Side-chain mutations in a minibinder against a TIGR03761 family protein

The target is a TIGR03761 family integrating conjugative element protein from Gammaproteobacteria.

Target sequence: MMMIDSTKNSAGTLTGGFHIELHTHYAAGIWNGRSAAGTKKKLIGVPPFLTLISRIHNDALTGNLAAGFVLSALEEKLISAGNAFQQWQYELGMMIAGLPVNIIISDAVSAQPLTVAVHCLNPLGYRFACLLAEFDQLALRILQAYHYGLISMKEKKARLHYCSHQIRRIFAVVVQYHLE

Starting binder sequence: SFDADEFLDALAAGDVDKMADMLDEAFSDTGPEDEEDDEAIDDILDDNFGNPILDQVFDVYIAQN

Predicted structure:
């Protein structure tokens, strides 16, 4: 098991990270999580979620078989969600490319994007952070396509809810391991 | 408008087809309660994200559309 003394950042301790910009409230909402309120359950955000992944990773390295199965399920869901997001990004991109040449569509971006620091030292945590960034870009593309009348309100809602669910069920894999 | 109690009852019964139909109707709604319906759907999906019935609901919904 690799122990990291995060309180001191001593010599020989590796720290890694990168930043991503989140432009949609959908991705920013996943990053921040949700405090419990009324009938709504608490939802953890991405930083504590990545910490849980790291703990599962370390458990698997020490021979915990349940942790190994969880990592496999996690990887499978990350690949599946990533493939689905990439397919829809491609399809929506083709719709926009089919617009008349005299219509120029600027990239949809937030005036106030959320810039977050991602600190993870394991491959699956990194892949999740990349997946979240991919979801954010897909959400922008869905909103853009709807704004210009290329998809219906129904299609916009369905795609956004489907994608959010794909990310939330990844959370379920990790959260359920720690509830046991 | 979207009836959250009816949707949760269908979830408890495992009635995937009814849930997919309710989502289809809600996603087609452009009335003044549209944002409240979207929020209610998000809350239910978020509160139940570990339930595999929700995966089946989306599978049925996609196959119908």
């Amino acid at each position: 098991m690799m122990m990291i003394d995060s309180t001191k950042n001593s010599a020989g301790t590796l720290t890694g990270g990168f930043h991503i910009e989140l432009h949609t409230h959908y991705a920013a909402g996943i990053w921040n999580g949700r405090s419990a309120a009324g009938t709504k359950k608490k939802l953890i955000g991405v930083p504590p979620f990545l910490t849980l992944i790291s703990r599962i990773h370390n458990d698997a390295l020490t021979g915990n078989l349940a942790a190994g199965f969880v990592l496999s399920a996690l990887e499978e869901k990350l690949i599946s969600a990533g493939n689905a997001f990439q397919q829809w990004q491609y399809e929506l991109g083709m719709m926009i490319a089919g617009l008349p040449v005299n219509i120029i569509i600027s990239d949809a971006v937030s005036a106030q994007p959320l810039t977050v620091a991602v600190h993870c030292l394991n491959p699956l945590g990194y892949r999740f952070a990349c997946l979240l960034a991919e979801f954010d870009q897909l959400a922008l593309r869905i909103l853009q396509a709807y704004h210009y009348g290329l998809i219906s309100m129904k299609e916009k809602k369905a795609r956004l809810h489907y994608c959010s669910h794909q990310i939330r069920r990844i959370f379920a894999v990790v959260v359920q391991y720690h509830l046991e | 408008s979207f009836d959250a109690d009816e949707f949760l009852d269908a979830l408890a019964a495992g009635d995937v087809d009814k849930m997919a139909d309710m989502l289809d109707e809600a996603f087609s709604d452009t009335g003044p309660e549209d944002e409240e319906d979207d929020e209610a759907i998000d809350d239910i999906l978020d509160d139940n994200f570990g339930n595999p019935i929700l995966d089946q609901v989306f599978d049925v919904y996609i196959a119908q559309n």

All structures and binding effects described here are computed predictions, and none has been measured.

1. With I62F in place, the binder is predicted to outbind the starting design by a wide margin. In helix 4 of the binder, I62 makes no lasting contact with the target, whereas F62 rests against target W88, A158 and Y162. The larger, flat ring probably reaches a hydrophobic patch that isoleucine cannot cover. This variant becomes the template, the best design so far, on which further mutations are made.

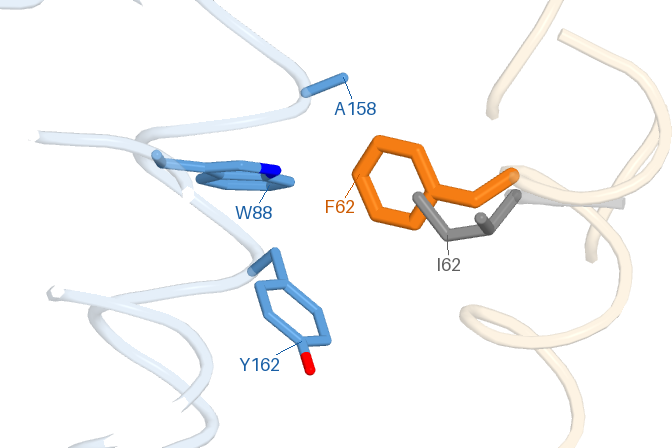
I62F, with the old side chain in gray, the new one in orange, and target W88, A158 and Y162 in blue. Only one of the repeated predictions is pictured each time, with dashes for its possible hydrogen bonds; the text counts only contacts that most of the models share.

2. Following F49A, the binder is expected to bind far more weakly than the template. From a binder loop, F49 lies against target L43, R168, R169, F171 and A172; with alanine there, the binder cannot be placed reliably on the target. A methyl group presumably leaves empty the space that the ring fills among these nonpolar residues and arginine stems. F49 is retained.

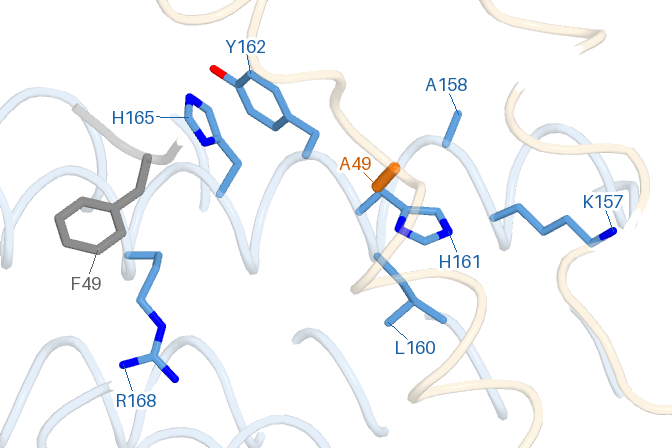
F49A overlaid on the template's pose, with target residues including H161, Y162, H165 and R168.

3. The helix 3 mutation D47L greatly weakens predicted binding. Binder D47 forms a salt bridge with target R34, leans on target K41, and hydrogen bonds with it through the backbone of each residue. The leucine variant has no dependable modelled position. Leucine is similar in size but has neither charge nor side-chain hydrogen bonding, which suggests that this target loop needs a polar partner. The template keeps D47.

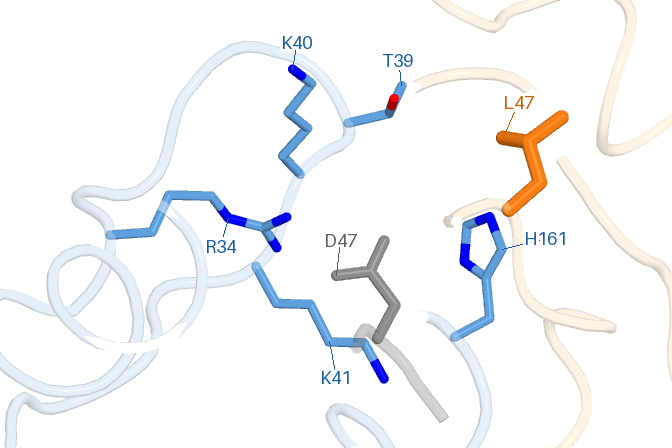
D47L overlaid on the template's pose, with target R34, T39, K40, K41 and H161.

4. With A26W in helix 2, the binder is predicted to fall far short of the template. A26 only grazes target K157, while W26 lies against target K157 and H161 and makes a backbone hydrogen bond to K157. Meanwhile, binder D38 loses its packing against K157. The indole may crowd an already occupied part of the interface, so added contacts need not mean a better fit. The mutation is dropped.

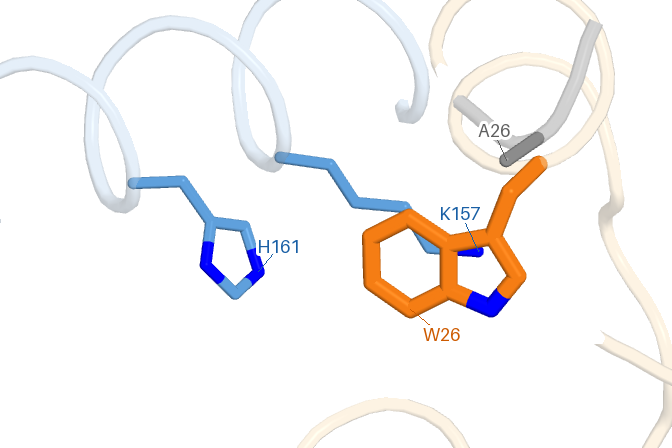
A26W beside target K157 and H161.

5. Following L45S in helix 3, modelled binding is much weaker. L45 makes only glancing contact with target H161 and H165, yet the serine variant settles into no reliable binding arrangement. Such light contacts do not explain so large a loss. The leucine may instead support the binder's own hydrophobic core, a task for which a small polar residue is poorly suited. L45 stays.

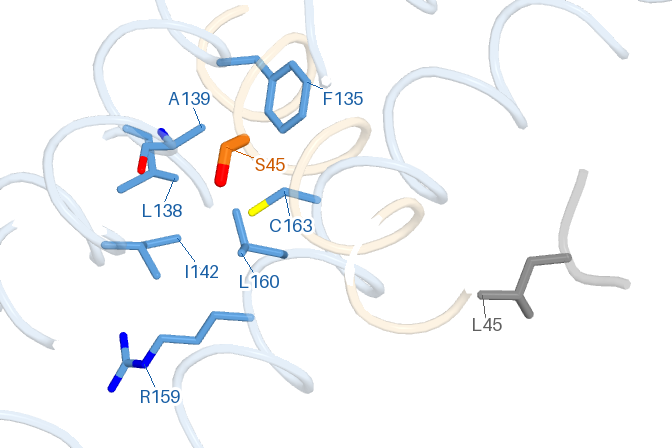
L45S overlaid on the template's pose, with target residues including F135, L138, I142 and L160.

6. In helix 2, S28W weakens predicted binding. Binder S28 just brushes target K154, and W28 packs against it. The new contact does not account for the decline, although a bulky ring on a flexible lysine may remain too exposed to be useful. The template keeps its serine.

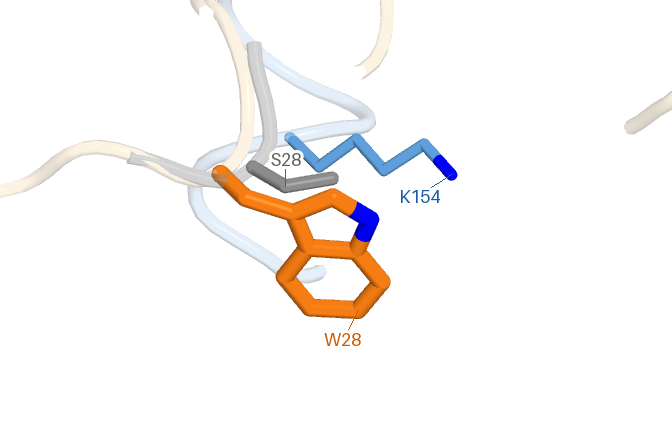
S28W beside target K154.

7. With D42Q in helix 3, the binder is expected to outbind the template. D42 hydrogen bonds to target H161; Q42 keeps that bond and also packs against the histidine, as binder L45 now does too. A somewhat larger, uncharged side chain may sit more comfortably here, particularly in a helix crowded with acidic residues. D42Q joins I62F in the template.

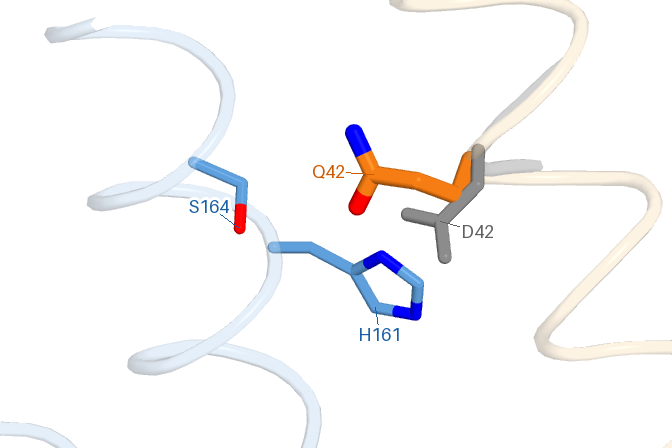
D42Q with target H161 and S164.

8. Following F58D in helix 4, the binder is predicted to bind far more weakly than the new template. F58 lies across target H161, Y162 and H165, whereas the aspartate variant cannot be positioned with any certainty. The mutation probably both removes aromatic packing and puts a charge where shedding water is costly. F58 is retained.

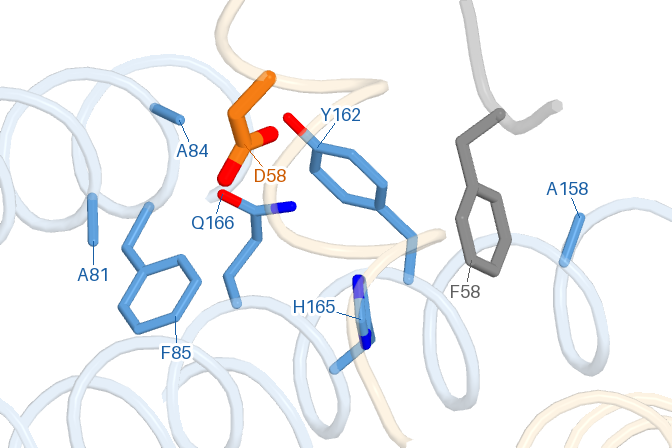
F58D overlaid on the template's pose, with target residues including A158, Y162, H165 and Q166.

9. The helix 2 mutation D24S leaves predicted binding about as it is. The salt bridge from D24 to target K154 gives way to a hydrogen bond from serine, and binder N65 gains packing against the same lysine. Either these contacts compensate or the charge pair contributes little. With no clear gain, the template keeps D24.

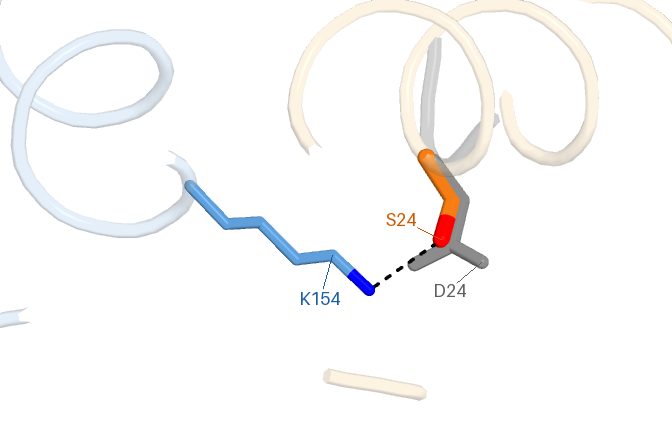
D24S beside target K154.

10. With D29F in place, the binder appears to match the template in predicted binding. Both the old and the new loop residue hydrogen bond to target K157 through the binder's backbone, and the ring adds no contact. A main-chain interaction can plausibly survive even a drastic change of side chain. The mutation is not carried forward.

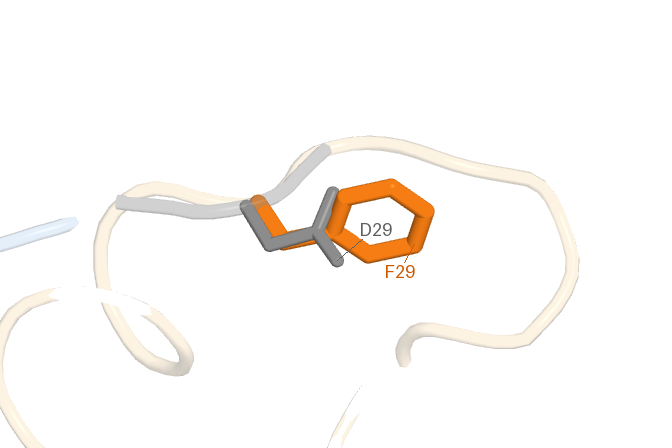
D29F, with no target residue near enough to be drawn.

11. Following D43T in helix 3, the binder is expected to bind about as strongly as before. D43 forms salt bridges with target R34 and K40; threonine loses them but still rests against K40. These charge pairs seem dispensable, perhaps because water competes for them and binder D47 also pairs with R34. The template is unchanged.

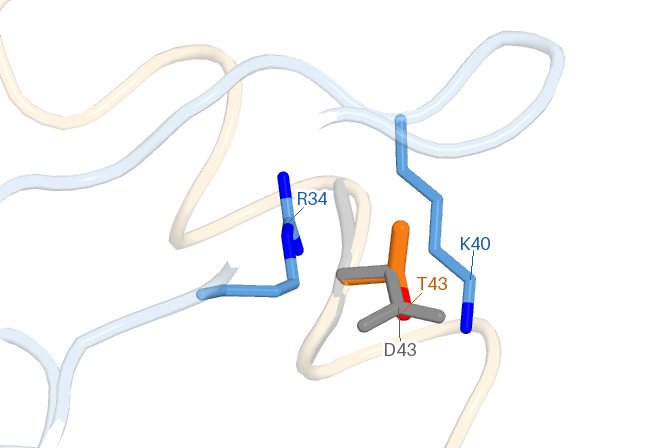
D43T with target R34 and K40.

12. The loop mutation G50F sharply weakens predicted binding. G50 scarcely reaches target A172, and F50 packs against it, but the binder shifts on the target. Binder D38 loses its hydrogen bond to target H161, binder D47 its bond to the backbone of target K41, and binder F49 its packing against target F171. Glycine's small size or backbone freedom probably lets these residues seat properly. G50 stays.

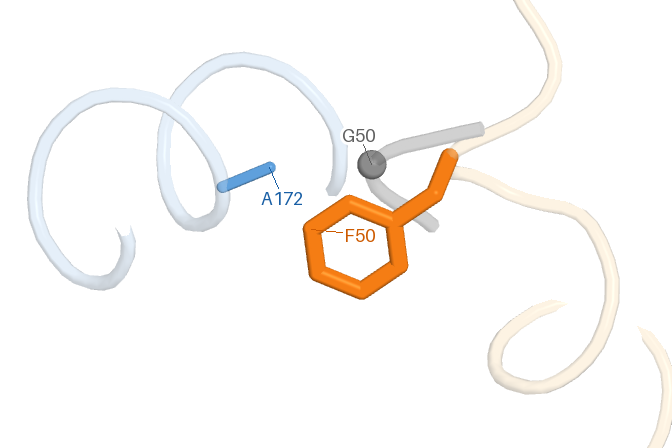
G50F beside target A172.

13. With D47E in helix 3, the binder is predicted to roughly equal the template. Glutamate preserves the salt bridge to target R34, the packing against target K41 and the hydrogen bond to that lysine's backbone. The bond from the binder's own backbone is lost, as is the packing of binder D43 on target K40 and of binder F49 on target L43. Set beside D47L, this suggests that the carboxylate matters more than exact length. D47 is kept.

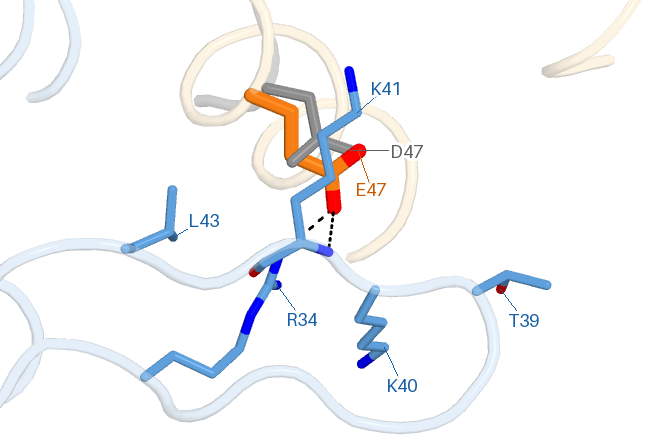
D47E with target R34, T39, K40, K41 and L43.

14. Following D55E in helix 4, modelled binding is about as strong as before. Both acids pack against target R169 and form a salt bridge with it, while the hydrogen bond moves from target H165 to Q166. The flexible arginine can probably accommodate either length. The template retains D55.

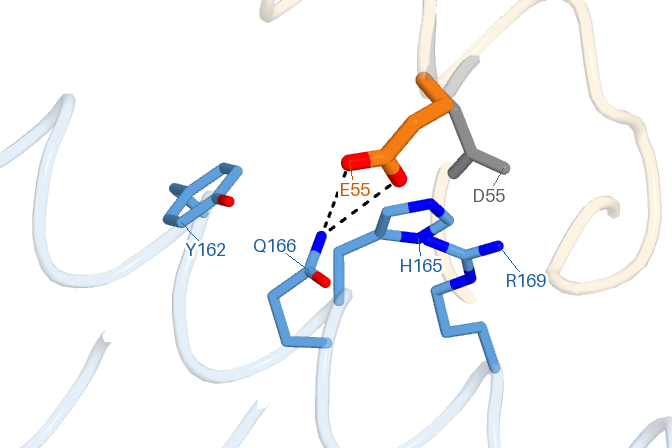
D55E with target Y162, H165, Q166 and R169.

15. In helix 3, Q42H leaves predicted binding essentially unchanged. Q42 hydrogen bonds to and packs against target H161, whereas H42 only skims target H161 and S164. Elsewhere, binder D46 gains a salt bridge with target R168, and binder D38 stops packing against target K157. These changes may cancel, or the advantage over aspartate may lie mainly in removing its negative charge, as both residues do. Q42 remains.

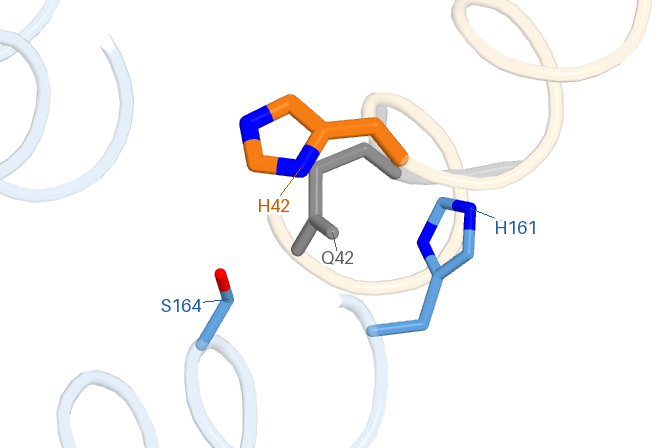
Q42H with target H161 and S164.

16. With G31D in place, the binder is expected to perform much like the template. Neither glycine nor aspartate at this loop position makes a persistent contact with the target, so the added charge presumably faces solvent. The mutation is not adopted.

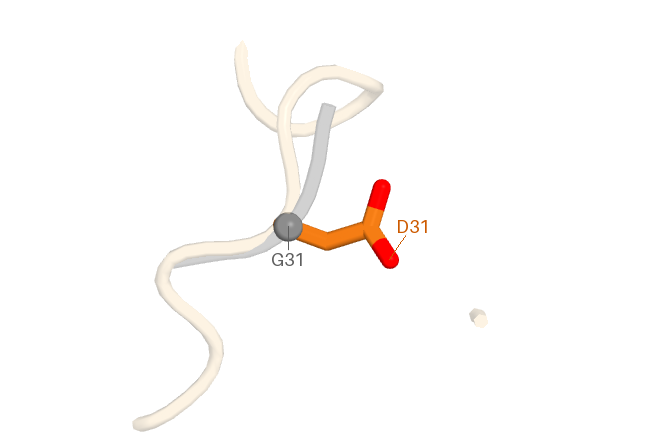
G31D, with no target residue close enough to be shown.

The best design overall carries I62F and D42Q. It is predicted to bind far better than the starting design, and its interface is modelled with confidence.

Final binder sequence: SFDADEFLDALAAGDVDKMADMLDEAFSDTGPEDEEDDEAIQDILDDNFGNPILDQVFDVYFAQN

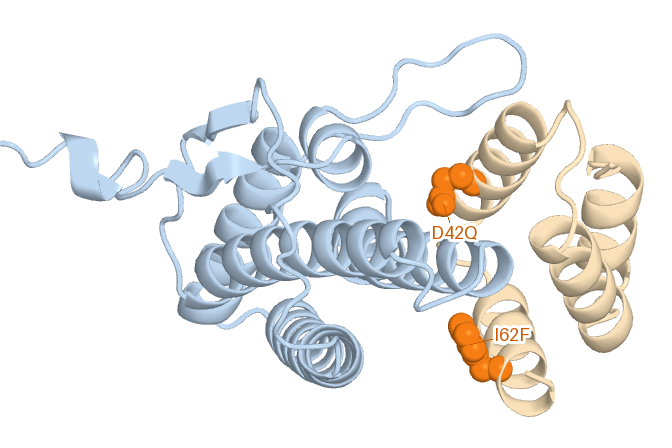
The whole final complex, with the target in pale blue, the binder in pale orange, and the side chains introduced by I62F and D42Q as orange spheres.

Against this target, the predictions favor aromatic side chains at binder positions 49, 58 and 62. F49 covers the target surface around L43, F171 and A172, F58 spans target H161, Y162 and H165, and F62 reaches target W88, A158 and Y162. They also favor an acid, either aspartate or glutamate, at binder position 47, facing target R34 and K41, and glutamine or histidine over aspartate at position 42, beside target H161. Binder L45 and G50 are best preserved, probably for structural reasons.

Binder positions 24, 29, 31, 43 and 55 each tolerate the one substitution tried, without a clear predicted gain. The changes to avoid are those that strip the ring from position 49 or 58, make position 47 hydrophobic, or make position 45 small and polar. Large aromatic residues at positions 26, 28 and 50 are also disfavored: each adds contact with the target, yet each lowers predicted binding.